Q: What is the target?

A: It is an archaeal polyketide cyclase, or possibly one domain of it.

Q: Here is the target sequence: MKSVTESCVVPKPYDVVFGFLSNFDNMPKWSTKFVQSIKTENGHTKAVTPFGEMFVRIDSDRKTGVIDIFAGPAKSEMSPAYMRIISFSNNSCGVTFTFFQWPHTTDQMWEMFCDWIKIEVGNIKKLFS

And here is the starting minibinder, 63 residues long: SPSPEERETLSKFSPGQRDFLVEILKRSRPEQIPELARAMAHWFGTTPELLEKAMRILAKAMQ

This is the structural model for those sequences.
Amino acid sequence: MKSVTESCVVPKPYDVVFGFLSNFDNMPKWSTKFVQSIKTENGHTKAVTPFGEMFVRIDSDRKTGVIDIFAGPAKSEMSPAYMRIISFSNNSCGVTFTFFQWPHTTDQMWEMFCDWIKIEVGNIKKLFS
Amino acid sequence: SPSPEERETLSKFSPGQRDFLVEILKRSRPEQIPELARAMAHWFGTTPELLEKAMRILAKAMQ
Repeated sequence: MKSVTESCVVPKPYDVVFGFLSNFDNMPKWSTKFVQSIKTENGHTKAVTPFGEMFVRIDSDRKTGVIDIFAGPAKSEMSPAYMRIISFSNNSCGVTFTFFQWPHTTDQMWEMFCDWIKIEVGNIKKLFS
Repeated sequence: SPSPEERETLSKFSPGQRDFLVEILKRSRPEQIPELARAMAHWFGTTPELLEKAMRILAKAMQ
């Protein structure tokens, strides 16, 4: 099973960075390769992605800095992406973004996801610089 | 340019889906198209047969 982690350090307070990244409404601003737009239907919010409309769930914990992002074509069929925010100082924190090659992910899709995560972490760094 | 039949096939995919497929095809050999279509069809909400057909049309257009 292959894995990838991209990371950056940003000169912003922890609460600002965590609050922004844990809020689903902000995903199109940084997750630009995966989330093309957000769509609300019948009170439910979905992401429009290159695969089509995806259910997205963000499970986050401000005490630990954990932001677990789940996405998939069905609520019972979601793939996780693991984000962690680490406070270094009042105006500095680290961001990590990790995911794994699930058995159903082709090597070609995996290569593209690795390219996407580099771009998306770069977006986070640019947004908070 | 694609035929009317080829355009109809591609119209069943969003521009974003077609762009993603082009990127996959850049990283692939033509003989891999059937296995890629089978592996990805569920994620695209389509059949392997339709996805393979679309991938072959896009691959031809990339030449």

What site does it cover?

A: Binder helices 2 and 3 lie against target loops carrying P50, F51, E77 and T106, and a helical stretch carrying Q108, M109, M112, D115 and W116. All the structures and binding outcomes here are computed, and none is measured.

Q: Is the Q17M mutant predicted to be the better binder?

A: No, it is predicted to be comparable, so the start remains the parent sequence. Binder Q17, in helix 2, rests on target F51 and hydrogen bonds to its backbone. Methionine only grazes that loop, which suggests the bond is dispensable.

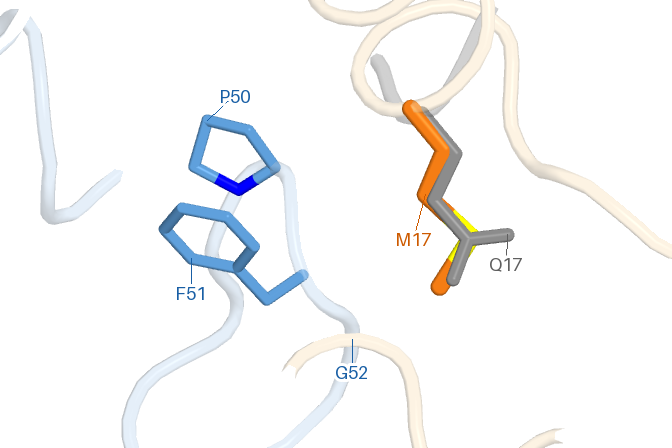
Q17M beside target P50, F51 and G52, with the old side chain gray, the new one orange and target residues blue. Dashes in these pictures mark polar contacts in a single prediction; a bond that most other predictions lack is treated as absent in the text.

Q: Are Q17I, E23M and R27Q together likely to hurt the interaction?

A: Yes, they are predicted to hurt it badly. In the parent sequence, these helix 2 positions touch target F51, Q108 and M112, and binder R27 forms a salt bridge with target D115. The mutant cannot be placed reliably, and no single mutation can be blamed.

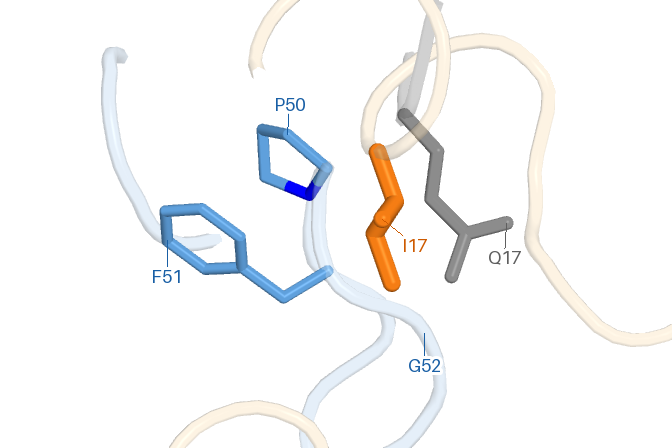
Q17I with target P50, F51 and G52.

Q: What would you expect from I24S?

A: Expect weaker binding. Binder I24, in helix 2, sits against target Q108, M109 and M112. The mutant's placement is uncertain, but a small polar serine probably covers those greasy methionines poorly.

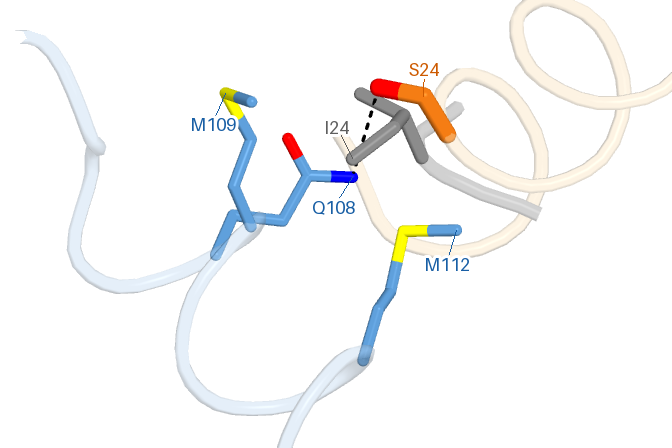
I24S with target Q108, M109 and M112.

Q: Is Q17L predicted to bind better?

A: No, the prediction is about the same, and the parent sequence stays. Leucine keeps the contact with target F51 but cannot hydrogen bond through its side chain, again suggesting that the bond adds little.

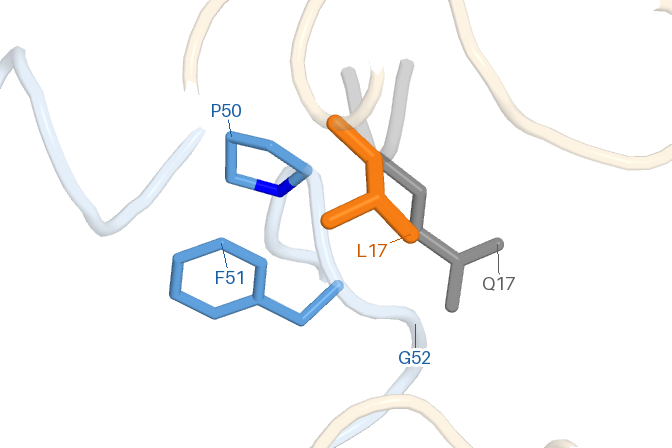
Q17L near target P50, F51 and G52.

Q: Is G16M likely to hurt the interaction?

A: No, it is predicted to help, and it joins the parent sequence. Glycine, in helix 2, hardly reaches target Q36 and P50, whereas methionine lies against both and T49. Its flexible side chain plausibly fills unused space. Binder W43 also trades target P73 for F51 and M109.

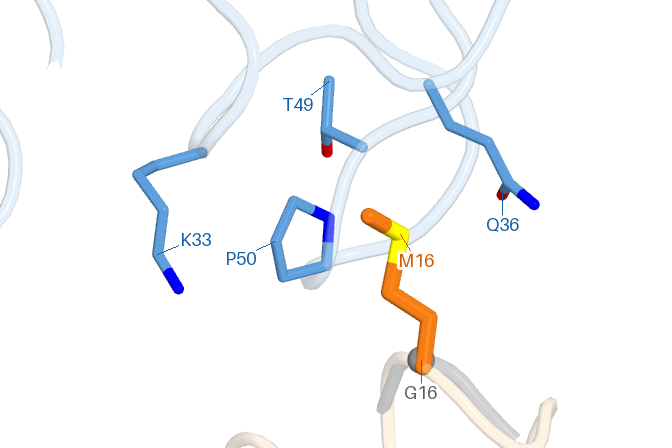
G16M with target Q36, T49 and P50.

Q: What would you expect if M16W comes next?

A: Expect weaker binding, so methionine stays. With tryptophan, no dependable arrangement replaces the contacts with target Q36, T49 and P50. Its rigid rings may be too bulky for a space that methionine can bend into.

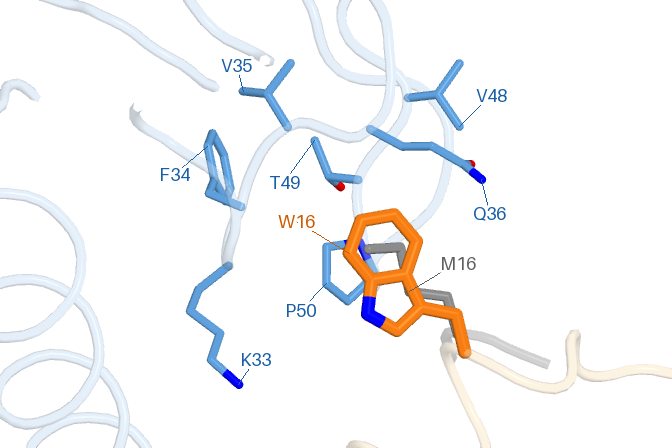
M16W with target Q36, V48, T49 and P50.

Q: Is the F44Y mutant predicted to be better?

A: No, it is predicted to be comparable and is not kept. Either ring at this helix 3 position meets target F51, so the hydroxyl seems tolerated. Elsewhere, binder H42 gains target H104, while binder R27 loses its salt bridge.

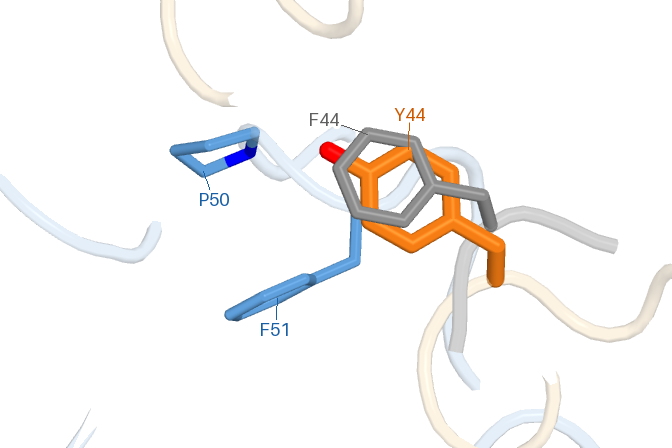
F44Y beside target P50 and F51.

Q: Is H42R likely to do harm?

A: No, predicted binding improves, and R42 enters the parent sequence. In helix 3, histidine touches target P73 and hydrogen bonds to E77, while arginine forms a salt bridge with E77. A longer, reliably positive side chain probably suits that carboxylate better.

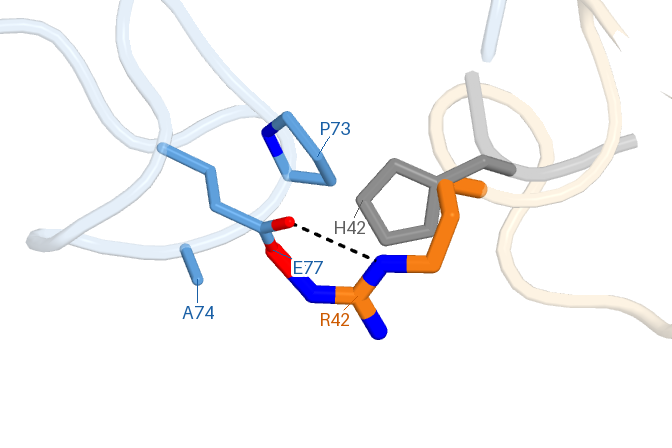
H42R with target P73, A74 and E77.

Q: What would you expect from P48A?

A: Expect roughly unchanged binding, so proline stays. Neither residue at this helix 4 position makes lasting contact with the target.

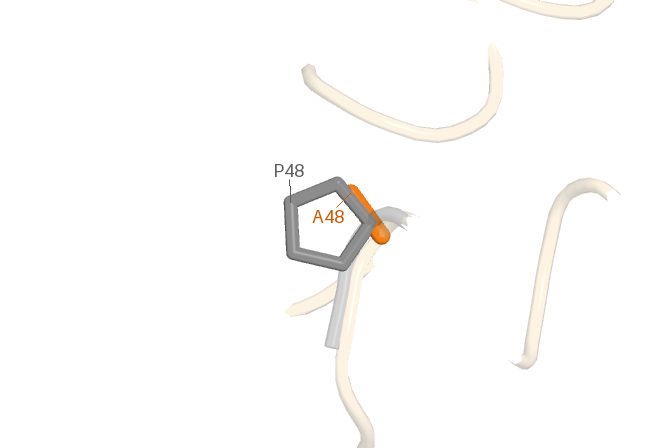
P48A, with no target residue near enough to draw.

Q: Is the mutant with P15E, Q32E and M40Q predicted to be better?

A: Yes, it is predicted to be far better, and all three mutations join the parent sequence. In helix 3, binder Q32 only brushes target Q108, whereas E32 hydrogen bonds to it. Binder Q40 keeps methionine's contact with target M109 and adds a hydrogen bond to T106. Binder position 15, in helix 2, has no stable contact either way. Pairing those polar target groups may explain the gain, but this mutant cannot apportion the credit.

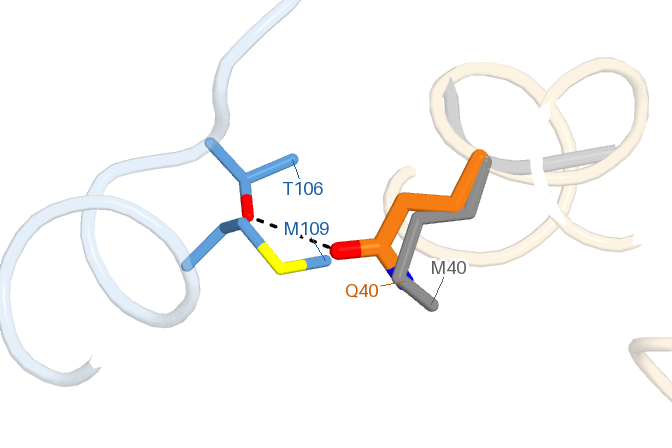
M40Q with target T106 and M109.

Q: Is F20I likely to hurt the interaction?

A: Yes, predicted binding weakens. Binder F20, in helix 2, nestles among target P50, F51, M109, M112 and W116. The smaller isoleucine keeps all but M109, and binder W43 shifts its contacts, so the cost may extend beyond the mutated position.

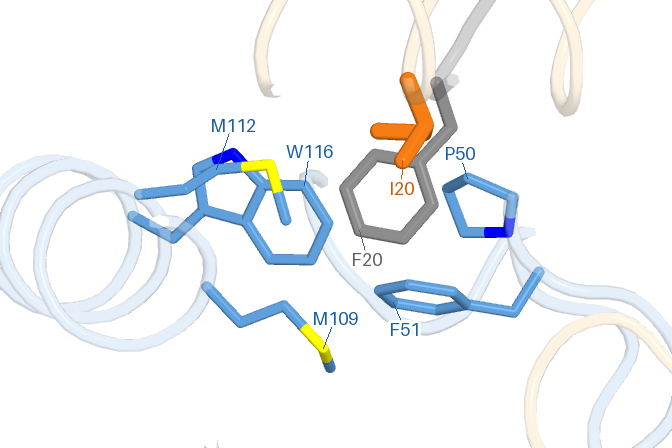
F20I among target P50, F51, M109, M112 and W116.

Q: What would you expect from F44L?

A: Expect much weaker binding. Leucine still touches target F51, but binder F20 loses target W116, and binder Q40 sits less closely against target T106. Since tyrosine is tolerated here, an aromatic ring may help seat the surrounding interface.

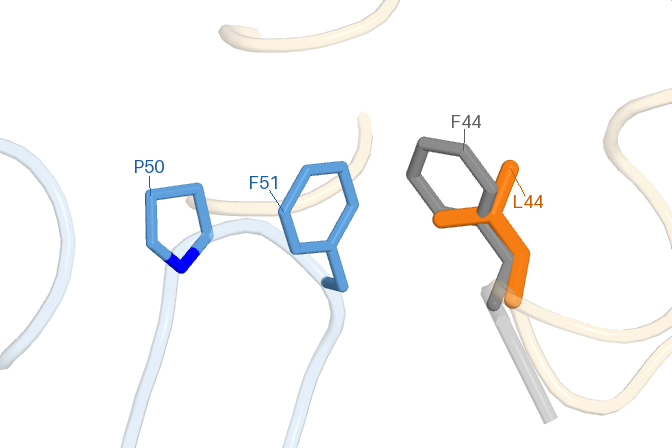
F44L beside target P50 and F51.

Q: Is F20Y predicted to bind better?

A: No, it is predicted to be far worse, with no trustworthy bound arrangement. The largely nonpolar pocket around binder F20 may have neither room nor a partner for a hydroxyl at the ring's tip.

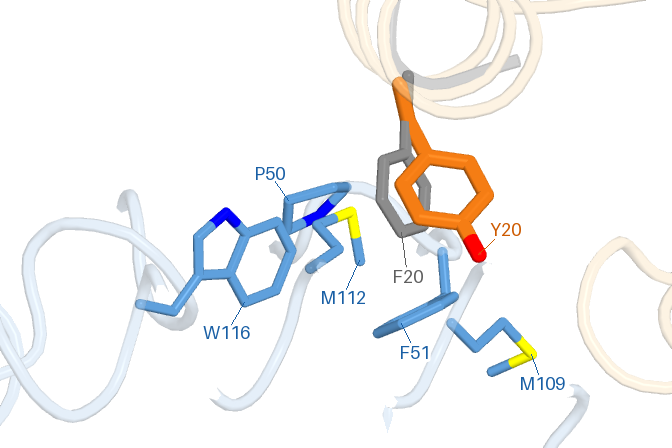
F20Y among target P50, F51, M109, M112 and W116.

Q: Is Q40L likely to weaken the interaction?

A: Yes, the predicted loss is large. Leucine still meets target M109 but gives up the hydrogen bond and packing with T106, while binder F20 loses target M109. This single mutation supports a real role for glutamine, probably through its amide pairing with threonine.

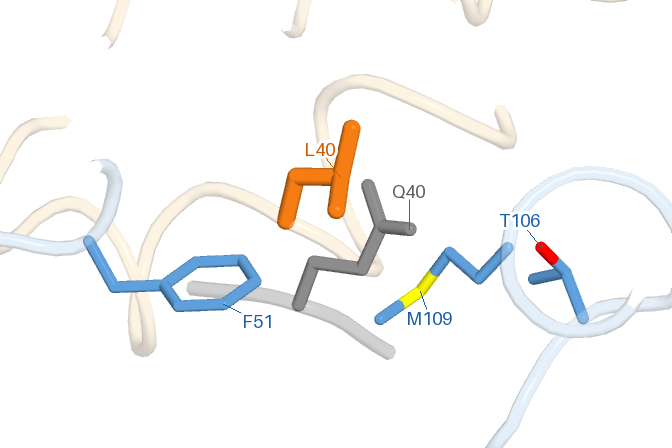
Q40L with target F51, T106 and M109.

Q: What would you expect from F20N, R42S and A61Q together?

A: Expect roughly unchanged binding, so the parent sequence stands. Binder N20 keeps target P50 and M112, loses F51, M109 and W116, and adds a hydrogen bond to the P50 backbone. Binder S42 replaces the salt bridge to target E77 with a hydrogen bond, and binder position 61, in helix 4, stays out of steady contact. The new backbone bond may offset lost packing, though the effects cannot be separated.

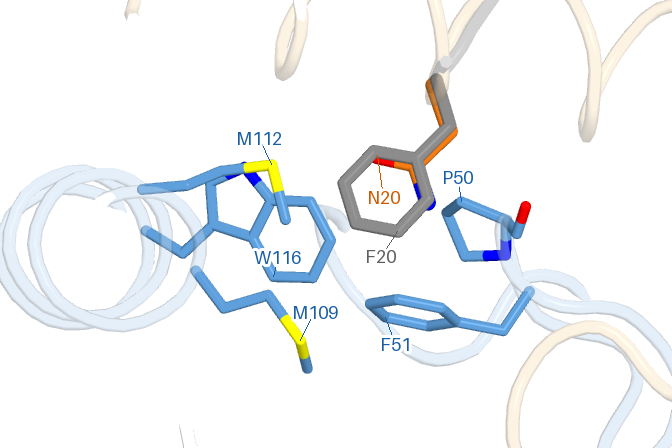
F20N among target P50, F51, M109, M112 and W116.

Q: Is the mutant with F20Y, R27L and L36E predicted to be better?

A: No, it is predicted to be far worse. Binder Y20 loses target M109, and binder L27 gains target E111 but forfeits the D115 salt bridge. In helix 3, binder E36 hydrogen bonds to target T106 but loses leucine's contact with Q108. F20Y alone is already very costly, so the other mutations cannot be judged.

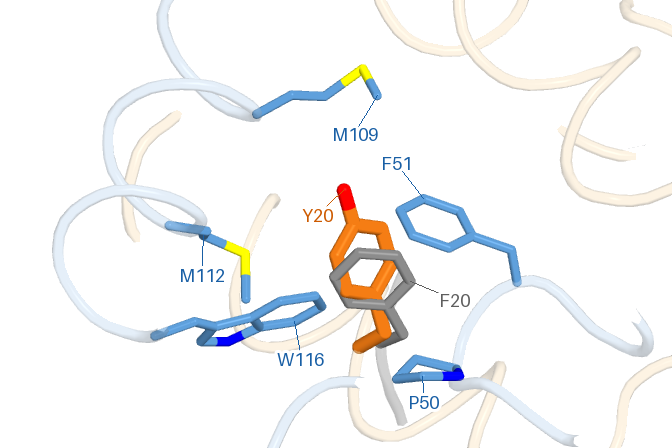
F20Y with target P50, F51, M109, M112 and W116.

Q: Is F20A likely to hurt the interaction?

A: Yes, it is predicted to hurt severely. Of phenylalanine's target partners, alanine keeps only P50. It probably leaves the pocket empty without offering a side-chain hydrogen bond as asparagine does. New hydrogen bonds from binder Q17 to target P50 and binder E23 to target W116 do not make up the loss.

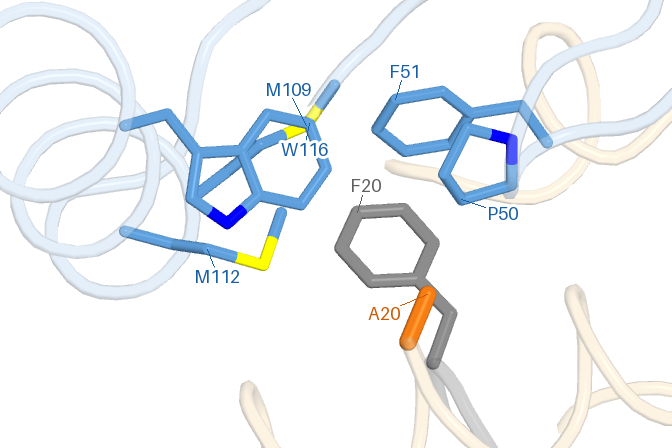
F20A among target P50, F51, M109, M112 and W116.

Q: Which design comes out best overall?

A: The one carrying P15E, G16M, Q32E, M40Q and H42R, which has a confidently modelled interface and is predicted to bind far better than the start. Its sequence is: SPSPEERETLSKFSEMQRDFLVEILKRSRPEEIPELARAQARWFGTTPELLEKAMRILAKAMQ

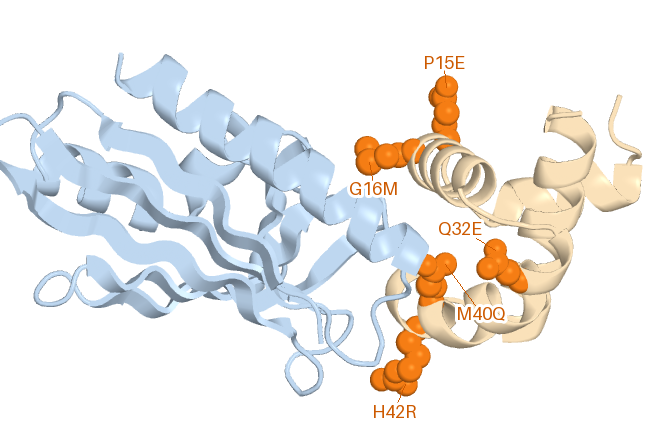
The final complex, with the target pale blue, the binder pale orange and side chains that differ from the start as orange spheres.

Q: What does this target want from a binder?

A: The predictions favor a nonpolar core with well-matched polar partners around it. In the core, they favor phenylalanine at binder position 20, a hydrophobic residue at 24 against target M109, an aromatic ring at 44 against target F51, and a flexible methionine at 16 near target P50. Binder W43 also makes broad contact, though no mutant tests it.

Among polar residues, they favor glutamine at binder position 40 for target T106, arginine over histidine at 42 for target E77, and possibly glutamate at 32 for target Q108. Binder position 17 tolerates methionine or leucine. The predictions argue against tryptophan at 16, serine at 24, leucine at 40 or 44, and tyrosine, alanine or isoleucine at 20.